Side-chain replacements in a minibinder against phosphopantetheine adenylyltransferase

Target, phosphopantetheine adenylyltransferase: MSSIAVVPGSFDPVTLGHLDVIRRAATIFDELHVLVVHNPGKSAMLPIAERVNLLQKSIDEDPEMPDNITVASWSVGLLVDYCTEVGANVLVKGIRSQIDVAYETPMVLMNRSLAGVETIFLLPEPSHSHVSSSLVRQVAALGGDVSEYVPPAVAQFLDKTRPA

Starting binder, the first parent sequence: SPPPLTAKELFDLMFGTFDERGTDAALAAFEQVMRANGVSPDTQEDILNDFYAFFERIKRERAQ

Predicted starting complex, target first:
């Protein structure tokens, strides 16, 4: 019996904390889908295609990354609709604290009710817990060096597009 | 700091605001609450993405 899980996120951009969760989840399940989700009501730093590309490169360049990972994007429905389409019954989310879980709870219960999809929370290494995609975007926009917080592919991309 | 909202209170805030003022107002109100309570920024983005998709689904169904 094959187990399939989905790690959703904006990944704008992907961070080392995201890769930590992806790597851990990929060792637990037979197949892992990393799913770039779109919110058209929010400004994004990167187009969806670039987020997918940087995720794929970062996974490919990581020697510790298992080889059971699919990267995809989803902009046309509920997250659980994607899960149903690919036969996934589990969502995996990275969390930093107890308050994160409390605020995830309404959607966890809704997703279970809608589609029977369960949610598992994973903790990345504490060394990655202080950095978010939004912080990376802010530092990069000011010309700062984010290379300690993001995969090399992301750092190289942001360095190429650094404001003058 | 104030205690976090219960699951019922979070649902009531989201759906009440959505019913009265629409998707963008509901997401903005919820974002303010999450930020005030120290929810991590990546978790905030993930939750808002999920609720955006859900409210847009409801709007389409109601418009039929």
């Amino acid at each position: 019996m094959s187990s399939i899980a989905v790690v959703p996120g904006s990944f704008d951009p992907v961070t080392l904390g995201h890769l930590d969760v992806i790597r851990r989840a990929a060792t637990i399940f037979d197949e892992l889908h990393v799913l770039v989700v779109h919110n058209p009501g929010k400004s994004a730093m990167l187009p969806i295609a670039e987020r997918v590309n940087l995720l794929q490169k970062s996974i490919d360049e990581d020697p510790e990354m298992p080889d059971n990972i699919t990267v995809a994007s989803w902009s046309v429905g509920l997250l659980v609709d994607y899960c149903t389409e690919v036969g996934a019954n589990v969502l995996v989310k990275g969390i930093r604290s107890q308050i994160d879980v409390a605020y995830e709870t309404p959607m966890v219960l809704m997703n279970r009710s809608l589609a029977g999809v369960e949610t598992i929370f994973l903790l990345p290494e504490p060394s990655h817990s202080h950095v978010s995609s939004s912080l990376v975007r802010q530092v990069a926009a000011l010309g700062g060096d984010v290379s300690e917080y993001v995969p090399p592919a992301v750092a190289q991309f942001l360095d190429k597009t650094r404001p003058a | 700091s104030p205690p976090p909202l219960t699951a019922k209170e979070l649902f009531d805030l989201m759906f009440g605001t959505f019913d009265e003022r629409g998707t963008d107002a509901a997401l903005a109100a919820f974002e303010q609450v999450m930020r005030a309570n120290g929810v991590s920024p990546d978790t905030q983005e993930d939750i808002l993405n999920d609720f955006y998709a859900f409210f847009e689904r409801i709007k389409r169904e109601r418009a039929q």

All structures and binding effects were computed rather than measured, and may be mistaken.

The first mutant combined Met34Val and Asp50Met, and its predicted binding was weaker. Val34 still touched target Tyr103. In binder helix 3, Met50 stayed against target Met107 but could not keep aspartate's salt bridge to target Lys93, a plausible part of the cost.

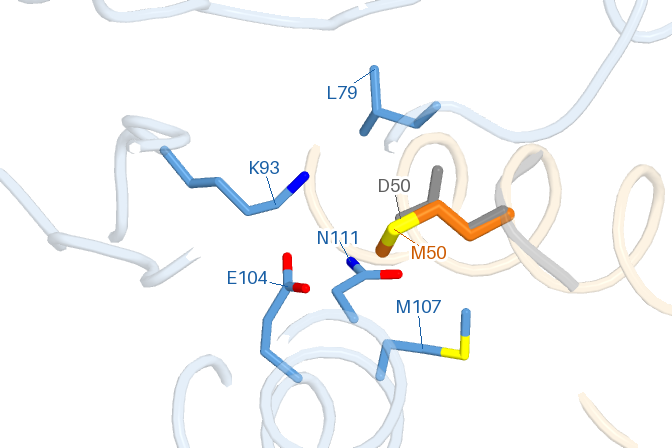
Asp50Met near target Lys93 and Met107, with the old side chain gray, the new one orange and target residues blue. Throughout, dashed lines are the polar contacts of just the one model drawn; the text follows the consensus of the predictions, so the two can differ.

Leu10Arg, Asp42Asn and Asp50Pro together made predicted binding far weaker. The binder could not be placed reliably, so its new contacts were unknown. Arginine put a charge where leucine had met target Tyr103 and Pro106, and proline may have disturbed helix 3.

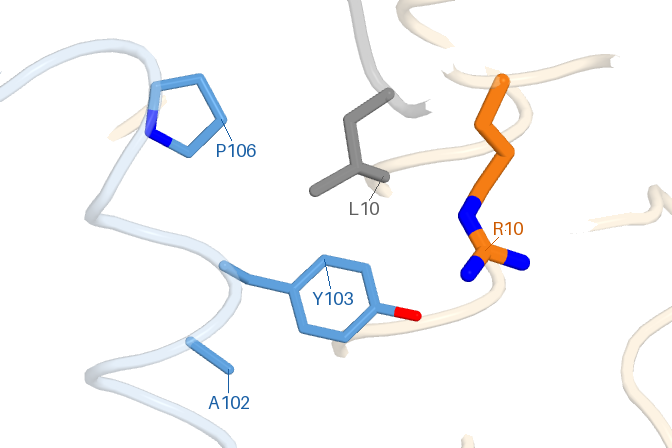
Leu10Arg, laid onto the parent's pose, beside target Tyr103 and Pro106.

With Ser40Ala, Ile47Thr and Asp50Pro, predicted binding was again much weaker. Ala40 kept a backbone hydrogen bond to target Asp100 but lacked serine's side-chain bond. Thr47 exchanged packing against target Tyr103 and Glu104 for a hydrogen bond to the latter, and Pro50 lost the bridge to target Lys93. Any of these could have contributed.

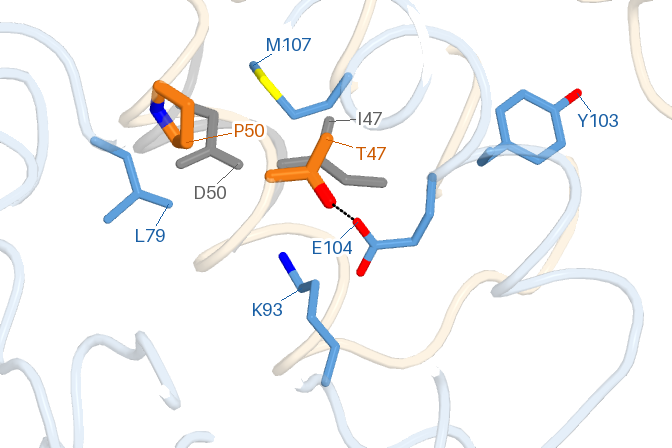
Asp50Pro and Ile47Thr with target Lys93, Tyr103, Glu104 and Met107.

Pairing Asn37Arg with Phe51Trp greatly weakened predicted binding. In the parent sequence, Asn37 hydrogen-bonded to target Tyr103 and Phe51 lay against target Met107. Both replacements added bulk, but no dependable model of the complex emerged to explain the loss.

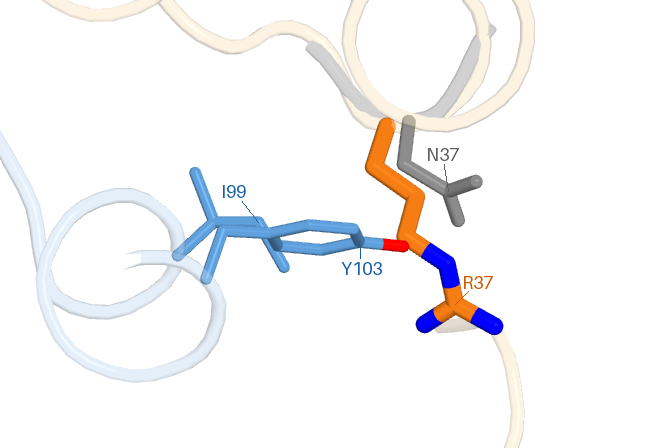
Asn37Arg, laid onto the parent's pose, near target Ile99 and Tyr103.

Glu31Arg with Leu48Ala left predicted binding about the same, and neither was kept. Arg31, in helix 2, turned a salt bridge with target Lys42 into a meeting of like charges, while Ala48 gave up a glancing contact with target Asn39. Neither original contact seemed essential.

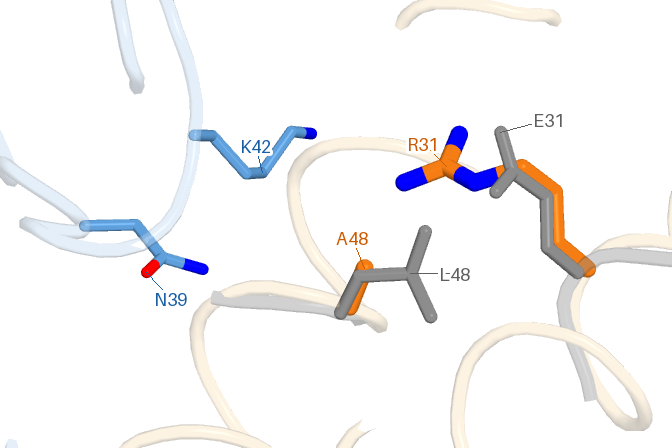
Glu31Arg and Leu48Ala with target Asn39 and Lys42.

The mutant carrying Val39Tyr and Tyr52Thr was predicted to bind far more weakly. It enlarged a loop residue that had rested on target Tyr103 and removed a ring that had covered target Asn39 and Pro40. Crowding and lost packing were both possible, but the binder's placement was too uncertain to tell.

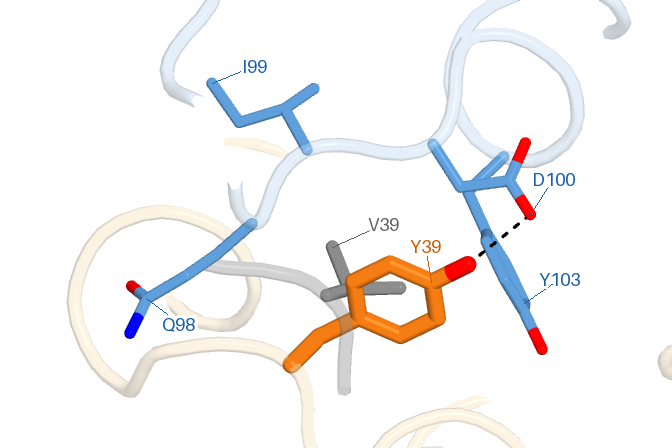
Val39Tyr near target Ile99, Asp100 and Tyr103.

Leu10Ile, Phe51Trp and Phe54Leu also gave far weaker predicted binding. The modelled binder adopted a different pose, with Ile10 against target Leu135, Gln138, Val139 and Leu142, Trp51 hydrogen-bonded to target Gln138, and Leu54 without a steady partner. The rearrangement obscured each replacement's role.

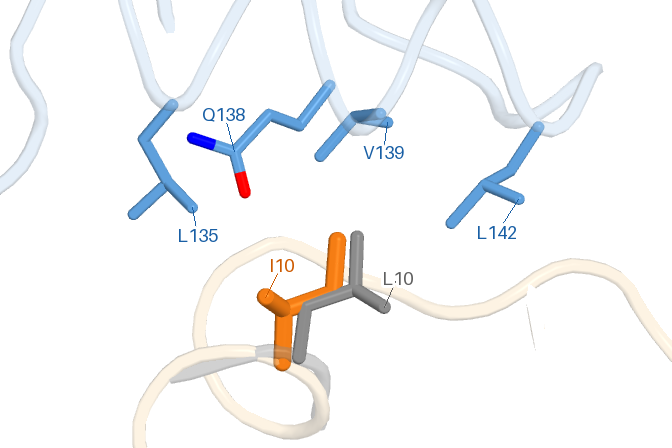
Leu10Ile with target Leu135, Gln138, Val139 and Leu142, the old binder laid onto the new pose.

Leu10Ile, Asp42Trp and Phe54Leu strengthened predicted binding, and this mutant became the parent sequence. Trp42 gave up hydrogen bonds to target His18 and the Ser133 backbone, spreading its ring over target Gly17, His18, Val21, Gly94 and Arg96. Ile10 retained target Tyr103 and Pro106, whereas Leu54 only grazed a surface that phenylalanine had covered. The backbone of binder Leu5 also gained a hydrogen bond to target Tyr103. No single replacement could be credited.

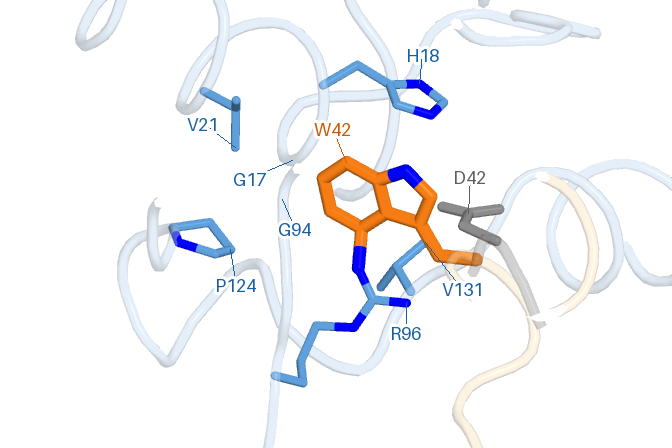
Asp42Trp among target Gly17, His18, Val21, Gly94 and Arg96.

Adding Phe30Leu and Asn37Gln in helix 2 made predicted binding stronger still, and both were carried forward. Leu30 largely withdrew from target Tyr103, while binder Val33 came into contact with it. Gln37 lost asparagine's hydrogen bond but lay against both target Tyr103 and Ile99. The helix may have fitted better around the tyrosine.

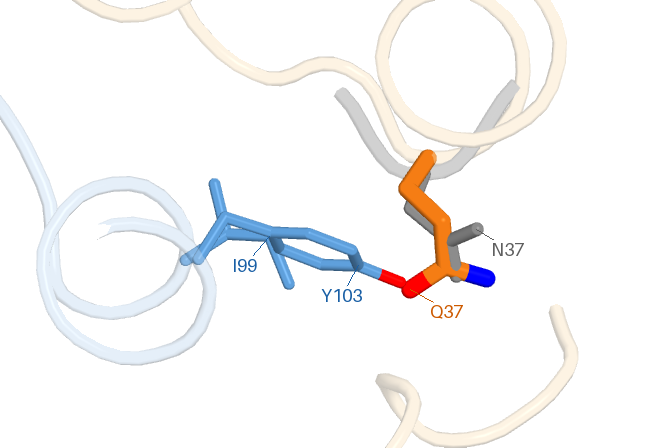
Asn37Gln beside target Ile99 and Tyr103.

Ser40Gln with Phe51Asp sharply weakened predicted binding. No trustworthy pose was obtained. Glutamine may have disrupted serine's hydrogen bonding to target Asp100, and aspartate would have placed a charge beside the nonpolar target Met107, where shedding water is costly.

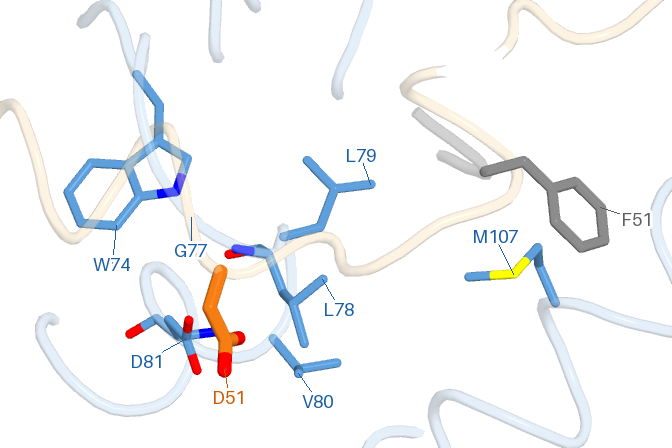
Phe51Asp, laid onto the parent's pose, near target Leu78, Leu79 and Met107.

After Ala7Asp, Trp42Asp and Glu45Asp, predicted binding was essentially unchanged, so the parent sequence stood. Binder position 7 still touched target Pro106, and Asp42 recovered its bonds to target His18 and Ser133. The shorter Asp45 left target Arg137 for a salt bridge with Lys42 and a hydrogen bond with Ser10. These polar contacts may have offset the lost tryptophan packing.

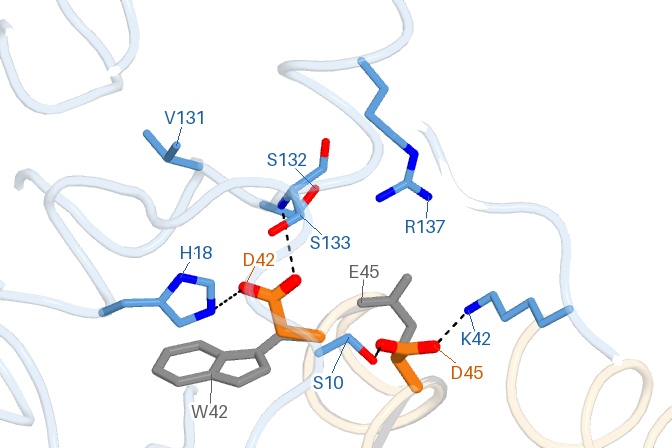
Trp42Asp and Glu45Asp with target Ser10, His18, Lys42, Ser133 and Arg137.

Glu45Leu and Asp50Tyr produced much weaker predicted binding. Leu45 leaned on target Lys42, and Tyr50 reached target Met107, Met110 and Asn111, but the original acids' salt bridges to target Arg137 and Lys93 were gone. Binder Asp46 took over Lys93, apparently without making up the loss. Binder Phe51 also parted from target Met107, perhaps displaced by the tyrosine.

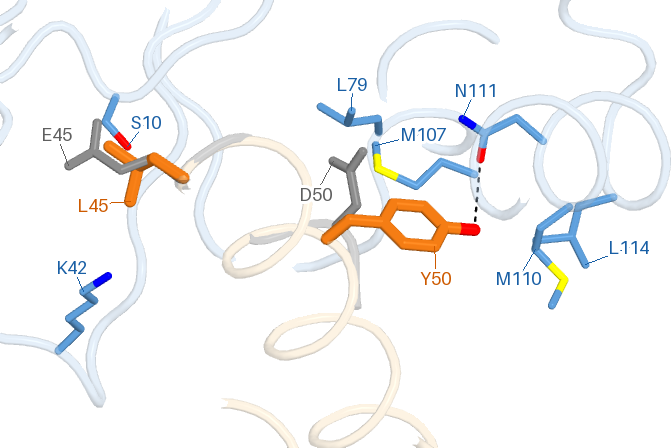
Asp50Tyr and Glu45Leu with target Lys42, Met107, Met110 and Asn111.

The mutant with Trp42Asp and Phe51Trp was predicted to bind more strongly and became the parent sequence. Asp42 now formed a salt bridge with target Arg96 as well as bonding to the target Ser133 backbone. Trp51 kept phenylalanine's contact with target Met107, and binder Asp46 no longer sat close to the like charge of target Glu104. Since Trp51 had also appeared in much poorer mutants, its effect probably depended on the surrounding sequence.

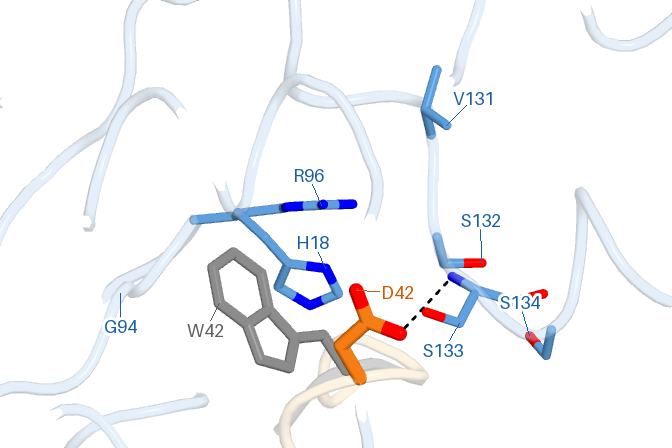
Trp42Asp near target Arg96, Ser132 and Ser133.

Asp42Leu together with Tyr52Leu weakened predicted binding. Leu42 touched target His18 and Arg96 but could supply neither aspartate's salt bridge nor its hydrogen bond. Leu52 merely brushed target Gly41, leaving Asn39 and Pro40. Either loss could have mattered.

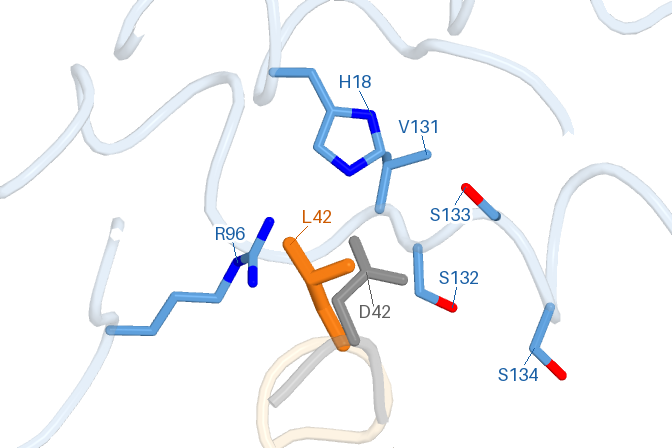
Asp42Leu near target His18, Arg96 and Ser133.

Leu5Met and Phe11Arg made little difference to predicted binding and were not retained. Met5 preserved the packing and backbone hydrogen bond to target Tyr103. Arg11 lost phenylalanine's contacts with target Pro106 and Met110, suggesting that they were dispensable here.

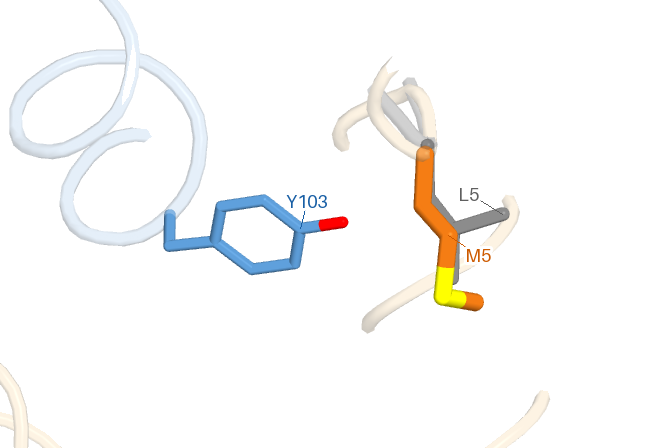
Leu5Met beside target Tyr103.

With Ile10Tyr, Val39Phe and Asn49Gln, predicted binding became far weaker. Both new rings kept their predecessors' partners, and Tyr10 added a hydrogen bond to the target Tyr103 backbone, but binder Ser40 lost its backbone bond to target Asp100. Gln49 traded hydrogen bonds with target Ser10 and Asn39 for a bond to the target His38 backbone. The larger side chains may have strained a close fit.

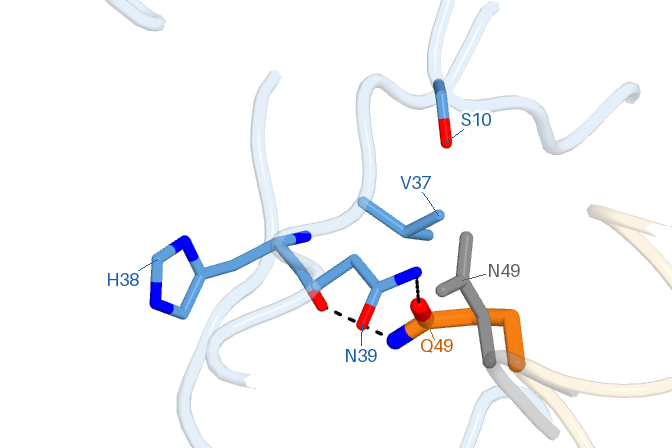
Asn49Gln with target Ser10, Val37, His38 and Asn39.

The best design was therefore the parent sequence established by Trp42Asp and Phe51Trp, with far stronger predicted binding than the start and a confidently modelled interface. Its net replacements were Leu10Ile, Phe30Leu, Asn37Gln, Phe51Trp and Phe54Leu. Only the pair at positions 30 and 37 separated it from the mutant that had changed pose, showing how much context mattered.

Final sequence: SPPPLTAKEIFDLMFGTFDERGTDAALAALEQVMRAQGVSPDTQEDILNDWYALFERIKRERAQ

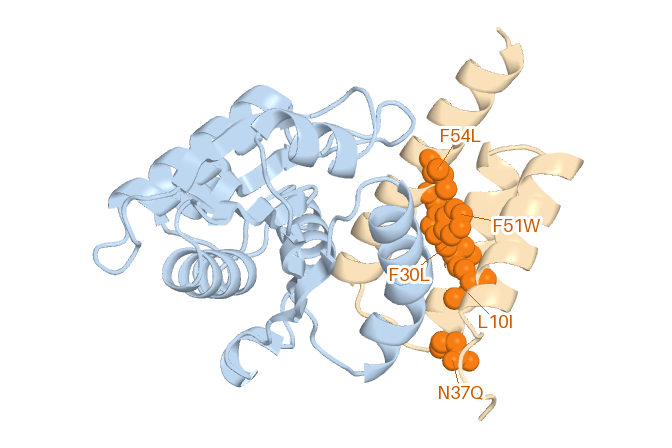
The final complex, with the target pale blue, the binder pale orange and side chains differing from the start as orange spheres.

The predictions favored a binder that surrounded target Tyr103 and nearby Ile99 and Pro106 with moderately sized, mostly nonpolar side chains: Pro4, Leu5, Ile10, Val33, Met34, Gln37, Val39 and Ile47. They also favored aromatic rings at binder position 51, against target Met107, and position 52, against target Asn39 and Pro40. Short polar side chains completed the interface, with Ser40 bonding to target Asp100, Asn49 to target Ser10 and Asn39, and Asp50 to target Lys93. Binder position 42 accepted either aspartate's polar contacts or tryptophan's broad packing. The changes to avoid were replacing Asp50, Ser40 or Tyr52, putting bulky residues at 10 or 39, and placing a charge at 10 or 51, although each was inferred from mutants carrying several replacements.